Changing a minibinder against a bacterial DUF3846 domain-containing protein

The binder covers a surface of strands and loops on a bacterial DUF3846 domain-containing protein, where hydrophobic side chains lie beside acidic ones. It is a 65-residue minibinder that starts out touching this target through helices 1 and 3. All structures and outcomes here are computed, and none is measured.

Target sequence: MNPDFSQNGTWIYIDPDEQSIEQIEETLDLDTLCDLLRCEATDMEELGGPFLAYIDGEGASQERQTEWEFNENPFWGPMLIVKIGKEESWLETCDEEDLAVIEPLVKFLC

Starting binder: SLSFSEKEVEKYAEIVVNALRANGIEVTEKDIELIKELLREADPGNPKKDLFKIFHKVQKIKRAQ

Predicted complex (target, then binder):
């Protein structure tokens, strides 16, 4: 009955300190998200289409983190991109087509 | 329609509450009222996205407490 938001899959991880965009396989839960995003609480942003982004949920951390852009909008620190599923699962694994959509929209400022 | 019906709000609120509790987050009556209000404001065109966004918004609020 209840959806399982803890889900194993392949997601898109962006780290502006490394200037990297990579697919990672992870089972998503709150602790893992906080570790990936280097924060104590996460926030979520809509990116367009089926994509949502997990980001650092603490506003003040923007001043301590590397600024970059997604689709001409500013962001700070790492991001984990997930894909809303069309079927029974809440999330769907991000594939090479999804990466090809995301990569051109990322602009590292440094 | 431009919004979820009250039956849909009740149904989806229960799903969000159950997901929050499954993730170890305490959910009070006040939290349930917030979830329902967020559902009433949501675009019903993509219920999965709405529920996912509401889940994460509420978990952020609860972890800040």
């Amino acid at each position: 009955m209840n959806p399982d938001f803890s889900q194993n899959g392949t997601w898109i991880y962006i780290d502006p300190d490394e200037q990297s965009i990579e697919q990672i396989e992870e089972t998503l839960d709150l602790d893992t998200l906080c570790d990936l995003l280097r924060c104590e609480a996460t926030d979520m942003e809509e990116l367009g289409g089926p994509f949502l982004a997990y980001i650092d949920g603490e506003g003040a951390s923007q001043e301590r983190q590397t600024e970059w852009e997604f689709n001409e909008n500013p962001f700070w620190g790492p991001m984990l991109i997930v894909k809303i599923g069309k079927e029974e699962s809440w999330l769907e694994t991000c594939d090479e087509e999804d990466l090809a959509v995301i990569e051109p929209l990322v602009k590292f400022l440094c | 329609s431009l919004s979820f019906s009250e039956k849909e709000v009740e149904k989806y609120a229960e799903i969000v509450v159950n997901a929050l509790r499954a993730n170890g987050i305490e959910v009070t009556e006040k939290d349930i009222e917030l979830i329902k209000e967020l559902l009433r404001e949501a675009d019903p065109g993509n219920p999965k996205k709405d529920l996912f966004k509401i889940f994460h918004k509420v978990q952020k609020i609860k972890r800040a407490q």

Each trial changes the baseline, the best design so far. Changed residues always belong to the binder, and the partners they touch belong to the target.

Q: What comes of Asn18→Phe in helix 1 with Gln59→Tyr and Arg63→Ala in helix 3? Gln59 rests on target Leu30, while the other two only graze the target.

A: The changes are predicted to be harmless, and the baseline stays. Phe18 reaches target Pro3, Tyr59 keeps Leu30, and Ala63 has no lasting partner.

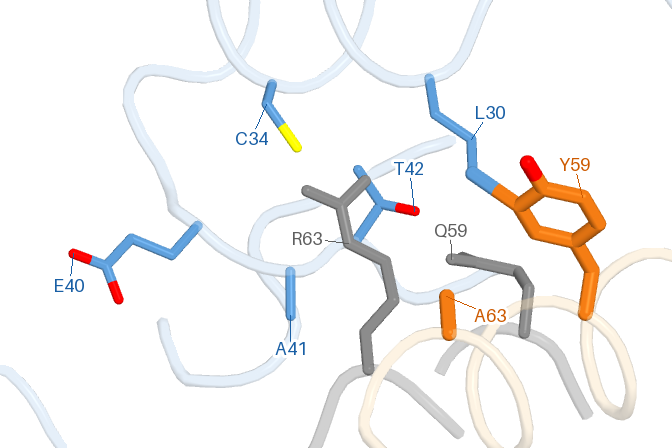
Gln59→Tyr and Arg63→Ala near target Leu30 and Cys34, with old side chains gray, new ones orange and target residues blue. Each close-up shows one of several predicted models, with close polar atoms joined by dashes; only those that persist from model to model count as bonds in the text.

Q: How do His56→Phe and Gln59→Glu fare? In helix 3, His56 touches target Met44 and hydrogen-bonds to Tyr54, and Gln59 meets Leu30.

A: They are about level by the score. Phe56 spreads over target Thr42, Asp43, Met44 and Tyr54, perhaps offsetting the lost hydrogen bond and Leu30 contact.

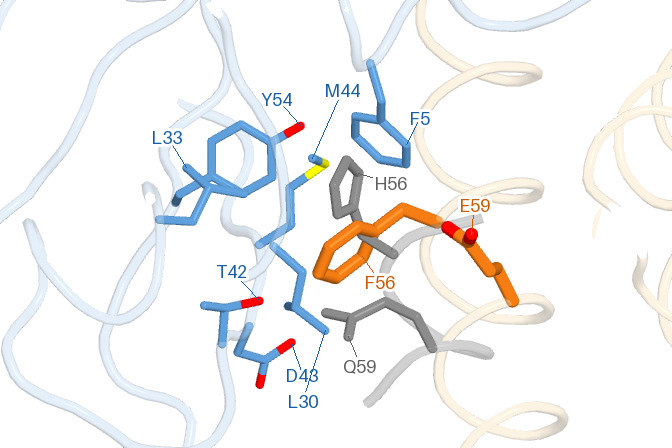
His56→Phe and Gln59→Glu with target Leu30, Met44 and Tyr54.

Q: What about Lys48→Leu, Phe52→Trp and Lys53→Gln in helix 3? Lys48 lies against target Ile84 and Trp90 and hydrogen-bonds to the loop backbone at Gly85, Glu87 and Ser89. Phe52 occupies a hydrophobic patch of target Phe5, Met44, Leu52, Tyr54, Ile84 and Leu91, and Lys53 forms a salt bridge with Glu46.

A: The variant is inferior by the score and cannot be placed reliably. Lost polar bonds or tryptophan's bulk could be responsible.

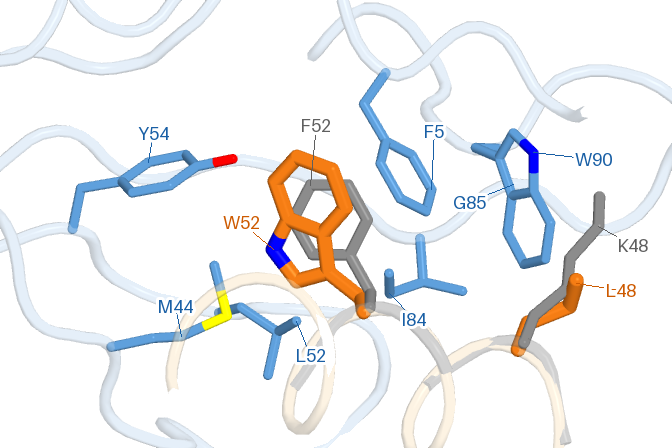
Phe52→Trp and Lys48→Leu, laid onto the earlier pose, near target Tyr54, Ile84 and Trp90.

Q: What follows from Asn18→His, Phe52→Tyr and Phe55→Tyr? Asn18 grazes target Asn2, Phe52 fills the patch, and Phe55 in helix 3 touches Phe5.

A: Together they are predicted to be harmless. Tyr52 stays in the patch and hydrogen-bonds to target Tyr54, but Tyr55 loses Phe5 and His18 only brushes Met1.

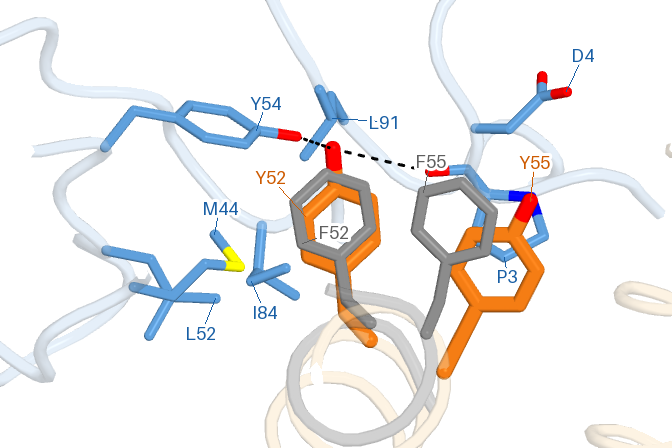
Phe52→Tyr and Phe55→Tyr with target Pro3, Met44 and Tyr54.

Q: How do Lys49→Asn and His56→Met compare? Lys49 in helix 3 touches target Leu52 and Ile84 and bonds to the Gly49 backbone, while His56 bonds to Tyr54.

A: The pair is predicted to be harmful, and no dependable pose emerges. Removing both hydrogen-bonding side chains together may contribute.

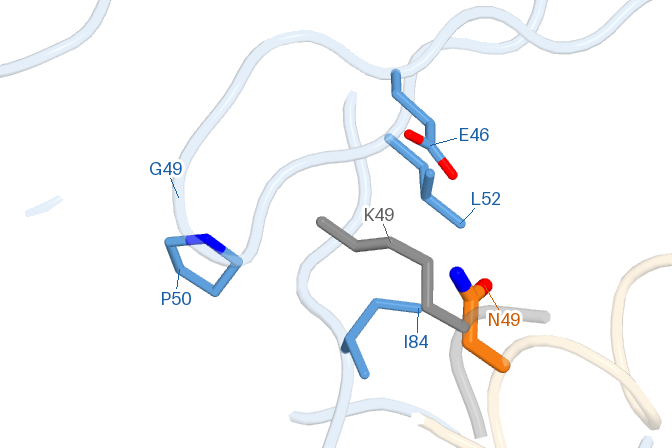
Lys49→Asn near target Gly49, Leu52 and Ile84.

Q: What happens with Phe52→Asp in the patch and Gln59→Met against target Leu30?

A: By the score this is inferior, and its placement is uncertain. Burying a short, charged side chain among hydrophobic ones is plausibly costly.

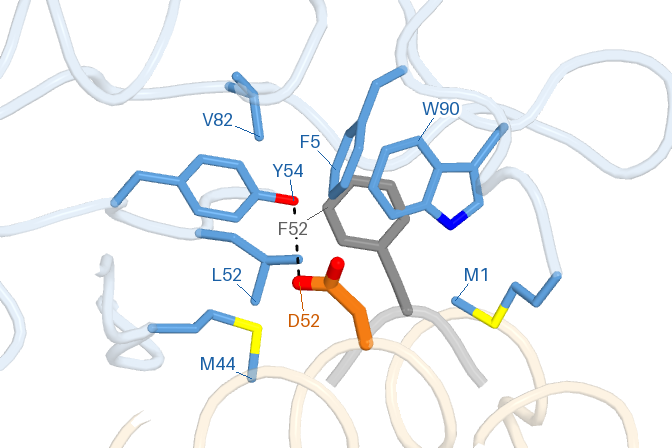
Phe52→Asp with target Phe5, Met44 and Tyr54.

Q: And Lys48→Arg, Leu51→Met and Phe52→Val? These helix 3 residues contact the target's loop backbone, Trp90 and the patch, respectively.

A: The score is about unchanged, so the baseline stays. With no trustworthy pose, contacts cannot explain why.

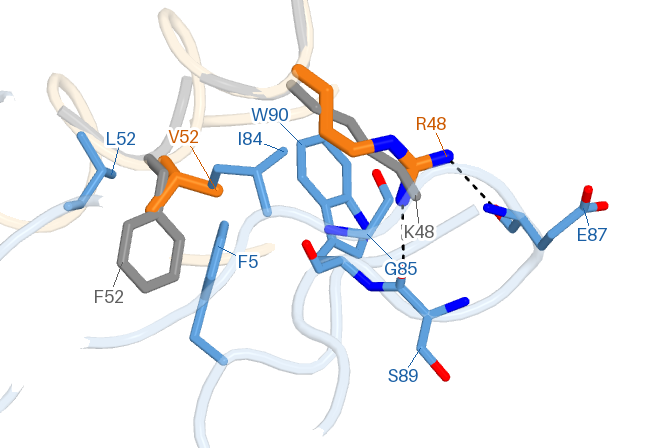
Lys48→Arg and Phe52→Val near target Gly85, Ser89 and Trp90.

Q: What do Ile25→Glu and Lys60→Tyr do? Loop residue Ile25 has no regular partner, while Lys60 in helix 3 pairs with target Asp43 and contacts Gly57.

A: They are predicted to be harmless. Tyr60 keeps target Gly57 and trades the salt bridge for contact with Ala41 and Thr42 and a hydrogen bond to Glu58, apparently an even exchange.

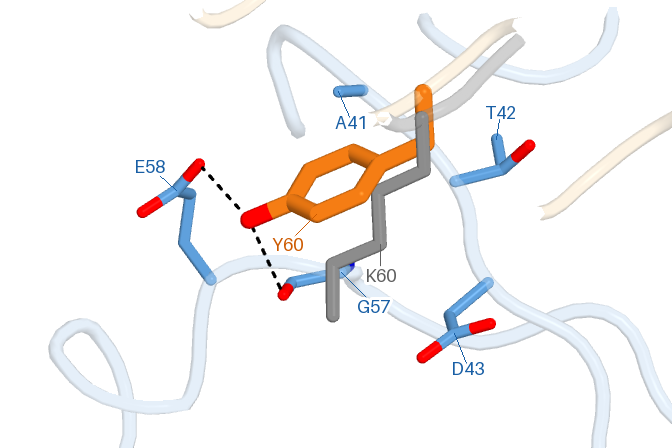
Lys60→Tyr with target Thr42, Asp43 and Glu58.

Q: What of Lys48→Pro, Phe52→Ile and His56→Ala, whose original residues engage the target's loop, patch and Tyr54?

A: The variant roughly ties by the score. Pro48 and Ala56 make only glancing contact, while Ile52 meets target Phe5, Trp90 and Leu91. New links from binder Asn23 to target Leu30 and binder Lys49 to target Glu46 may compensate.

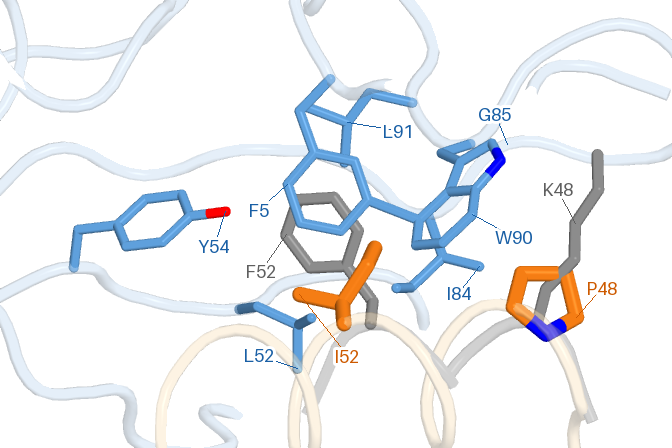
Phe52→Ile and Lys48→Pro near target Phe5, Trp90 and Leu91.

Q: How do Ala19→Leu, Phe52→Glu and Arg63→Met fare? Ala19 in helix 1 touches target Phe5, Phe52 fills the patch, and Arg63 skims Leu30 and Cys34.

A: This combination is predicted to be harmful and yields no reliable pose. Crowding at target Phe5 is possible, but no change is isolated.

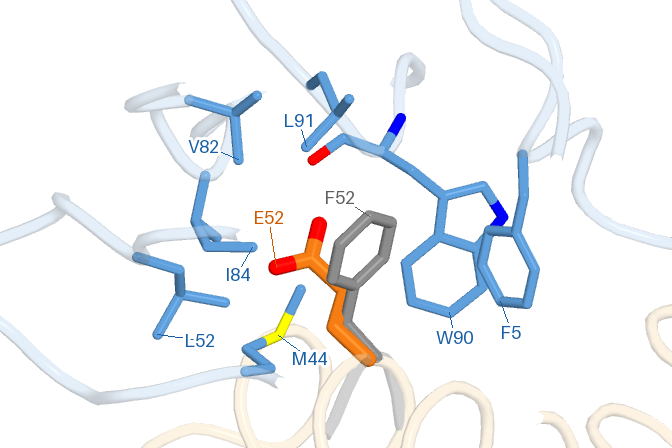
Phe52→Glu, laid onto the earlier pose, with target Phe5, Met44 and Leu52.

Q: What comes of Ala22→Asn with Phe52→Glu? Ala22 in helix 1 has no lasting contact, and Phe52 sits in the patch.

A: The pair is far superior by the score and becomes the baseline. Glu52 touches target Leu52 and hydrogen-bonds to Tyr54, while Asn22 stays unengaged. Binder Asn23 gains target Leu30, and binder His56 moves its hydrogen bond from target Tyr54 to Thr42. The binder may settle differently, but the contacts do not explain so large a gain, especially as the previous trial also has Glu52.

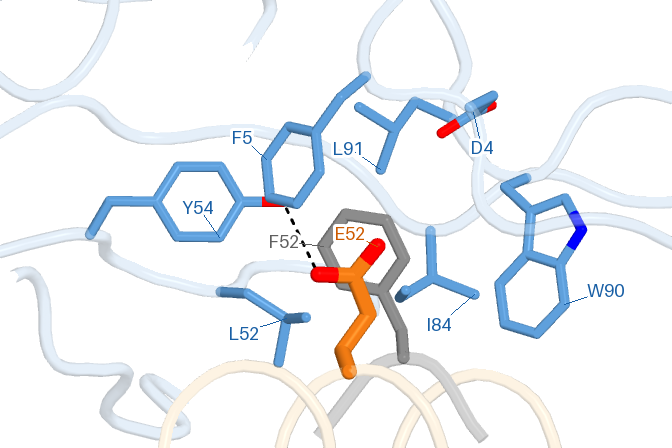
Phe52→Glu with target Leu52, Tyr54 and Trp90.

Q: What about Val17→Ala, Asn46→Arg and Leu51→Val? Val17 in helix 1 has no stable partner, loop residue Asn46 grazes target Ile84, and Leu51 leans on Trp90.

A: They are predicted to be helpful and are carried forward. Val51 keeps target Trp90, and Arg46 takes over the salt bridge to Glu46 from binder Lys53. Arginine's reach and charge may suit this acidic edge.

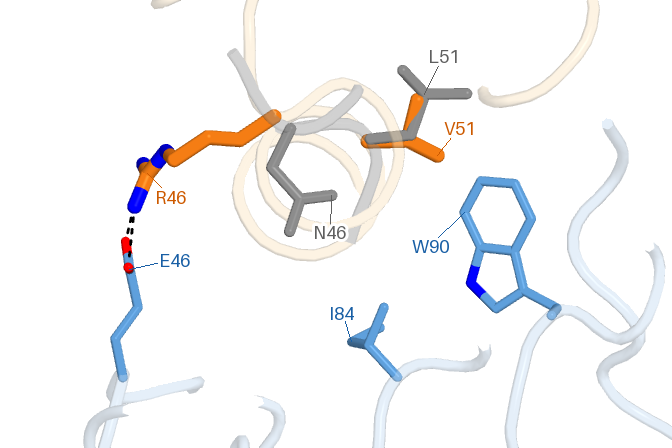
Leu51→Val and Asn46→Arg with target Glu46, Ile84 and Trp90.

Q: What follows from Glu52→Leu and Lys60→Gln? Glu52 hydrogen-bonds to target Tyr54 and Trp90, and Lys60 pairs with Asp43.

A: Superior by the score, this becomes the baseline. Binder Leu52 nestles against target Phe5, Met44 and Leu52, while Gln60 touches Leu30 and bonds to the Thr42 backbone. Hydrophobic packing and the backbone bond may both contribute, as may new contacts from binder Tyr12 and Ile15 to target Trp90.

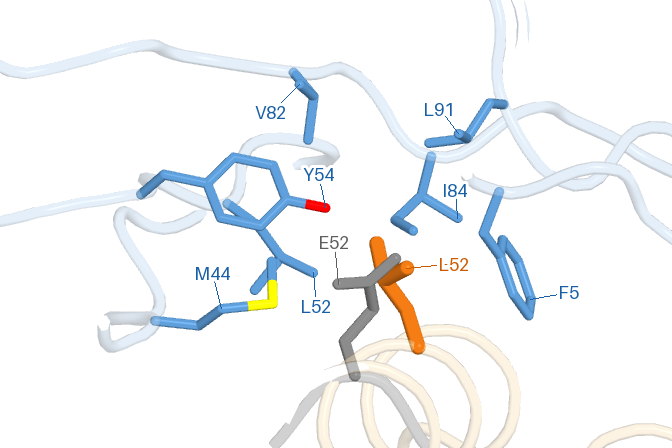
Glu52→Leu with target Phe5, Met44 and Leu52.

Q: How do Glu26→Thr, Lys49→Ala and Lys53→Met compare? Loop residue Glu26 is unengaged, Lys49 contacts target Glu46, Gly49, Pro50, Leu52 and Ile84, and Lys53 touches Met44 and pairs with Glu46.

A: The set is predicted to be helpful and joins the baseline. Ala49 keeps target Leu52, Met53 covers Met44, Glu46 and Leu52, and binder Arg46 picks up the Gly49 backbone. Methionine may extend the hydrophobic contact while arginine does the lysines' polar work.

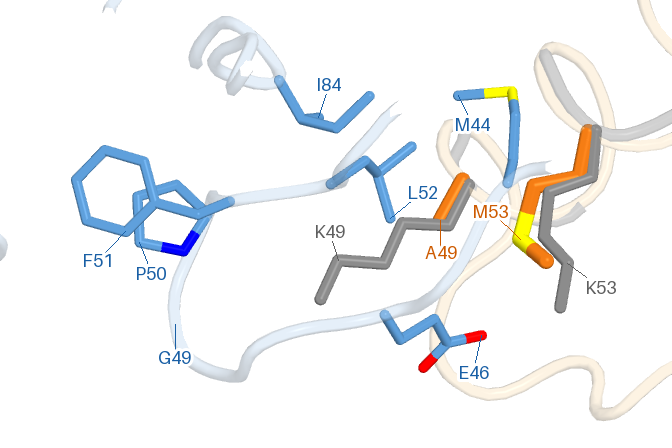
Lys49→Ala and Lys53→Met with target Met44, Glu46 and Leu52.

Q: And Ala42→Gly with His56→Ala? Loop residue Ala42 has no regular partner, while His56 bonds to target Thr42 and touches Met44 and Tyr54.

A: They are predicted to be harmless but are not kept. Ala56 still meets target Met44 and Tyr54, suggesting the hydrogen bond is dispensable.

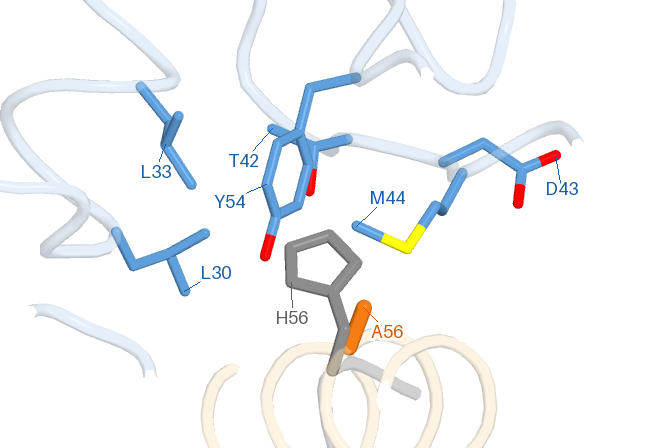
His56→Ala with target Thr42, Met44 and Tyr54.

Q: What do Asn23→Ala and Ile32→Val do? Asn23 in helix 1 hydrogen-bonds to target Ser6, and Ile32 in helix 2 makes no lasting contact.

A: The score hardly moves, and the baseline stays. The Ser6 bond disappears, perhaps balanced by one from binder Asn22 to the target's Pro3 backbone.

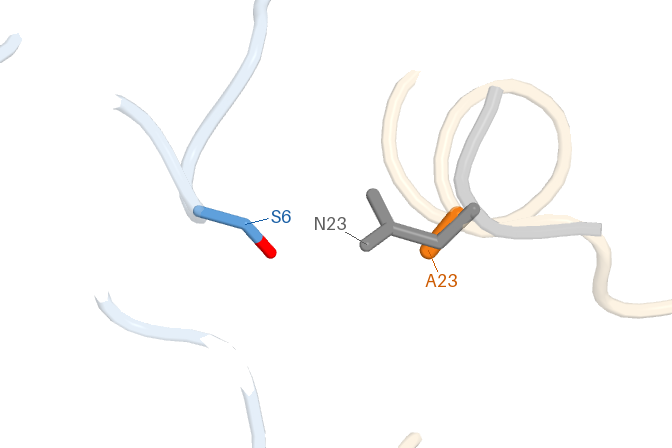
Asn23→Ala beside target Ser6.

Q: What happens with Lys48→Met, Met53→Leu and His56→Trp? Lys48 holds the target's loop, Met53 covers Met44, Glu46 and Leu52, and His56 bonds to Thr42.

A: The result is far inferior by the score, with no credible placement. Methionine cannot donate lysine's hydrogen bonds and tryptophan may crowd the strands, though the cause is unresolved.

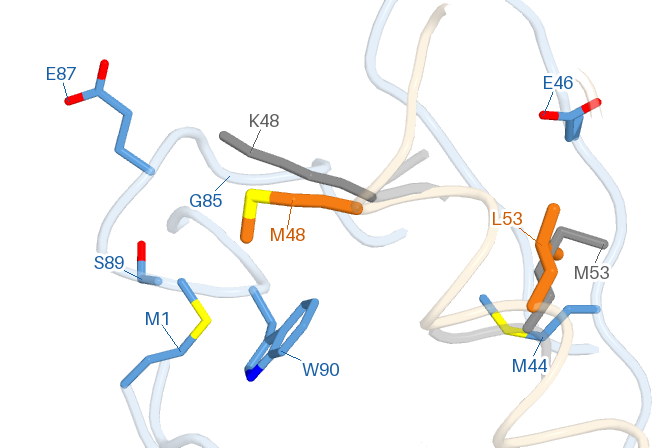
Lys48→Met and Met53→Leu near target Met44, Gly85 and Trp90.

Q: What of Leu52→Ile, Met53→Lys and His56→Asn? All three original residues touch target Met44, with Phe5, Glu46 and Tyr54 among their other partners.

A: These are predicted to be harmless, leaving the baseline in place. Ile52 adds target Trp90 and Leu91, Lys53 pairs with Glu46, and Asn56 keeps Met44 and Tyr54. Similar sizes probably preserve the fit.

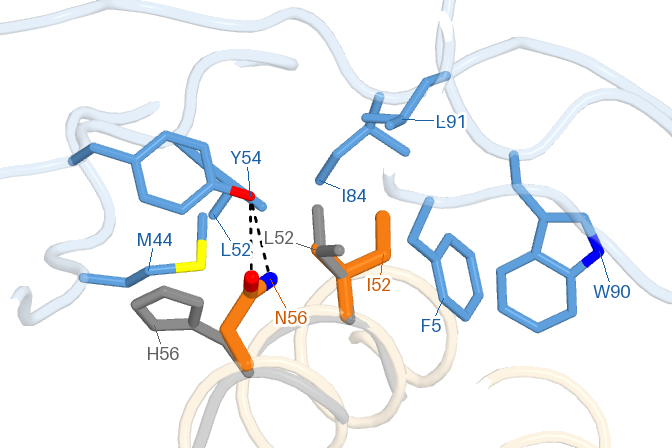
Leu52→Ile and His56→Asn with target Phe5, Met44 and Tyr54.

Q: How do Lys48→His, Leu52→Tyr and His56→Tyr fare? The original residues contact the target's loop, patch and Thr42, respectively.

A: They are predicted to be very harmful. Both tyrosines make broad contact, but His48 lacks the bond to target Glu87, and binder Gln60 leaves target Leu30. Since Tyr52 is tolerated earlier, poorer loop bonding or two bulky rings together seem likelier causes than that change alone.

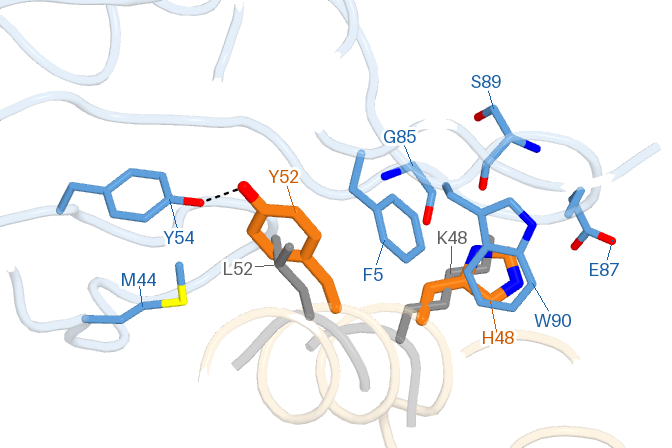
Leu52→Tyr and Lys48→His with target Tyr54, Glu87 and Trp90.

The best design, far superior to the start by the score, carries Val17→Ala, Ala22→Asn, Glu26→Thr, Asn46→Arg, Lys49→Ala, Leu51→Val, Phe52→Leu, Lys53→Met and Lys60→Gln. Its interface is predicted with confidence.

Final binder: SLSFSEKEVEKYAEIVANALRNNGITVTEKDIELIKELLREADPGRPKADVLMIFHKVQQIKRAQ

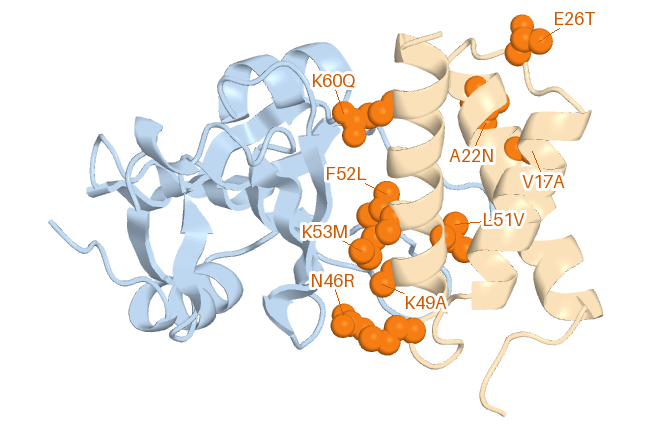
The final complex, with the target pale blue, the binder pale orange and side chains that differ from the start as orange spheres.

The predictions favor a hydrophobic face of moderate bulk on helix 3: leucine or isoleucine at binder position 52 against target Phe5, Met44 and Leu52, flanked by binder Val51 on target Trp90, Met53 on target Met44 and Phe55 on target Phe5. Around it they favor polar anchors, with binder Lys48 bonding to the target's loop backbone, Arg46 to target Glu46 and Gln60 to target Thr42. Binder position 56 accepts histidine, alanine or asparagine.

They disfavor replacing binder Lys48 while enlarging the residues at 52 or 56, and an acid at 52 is a gamble that depends on the accompanying changes. Because every trial combines changes, each single-position preference remains an inference.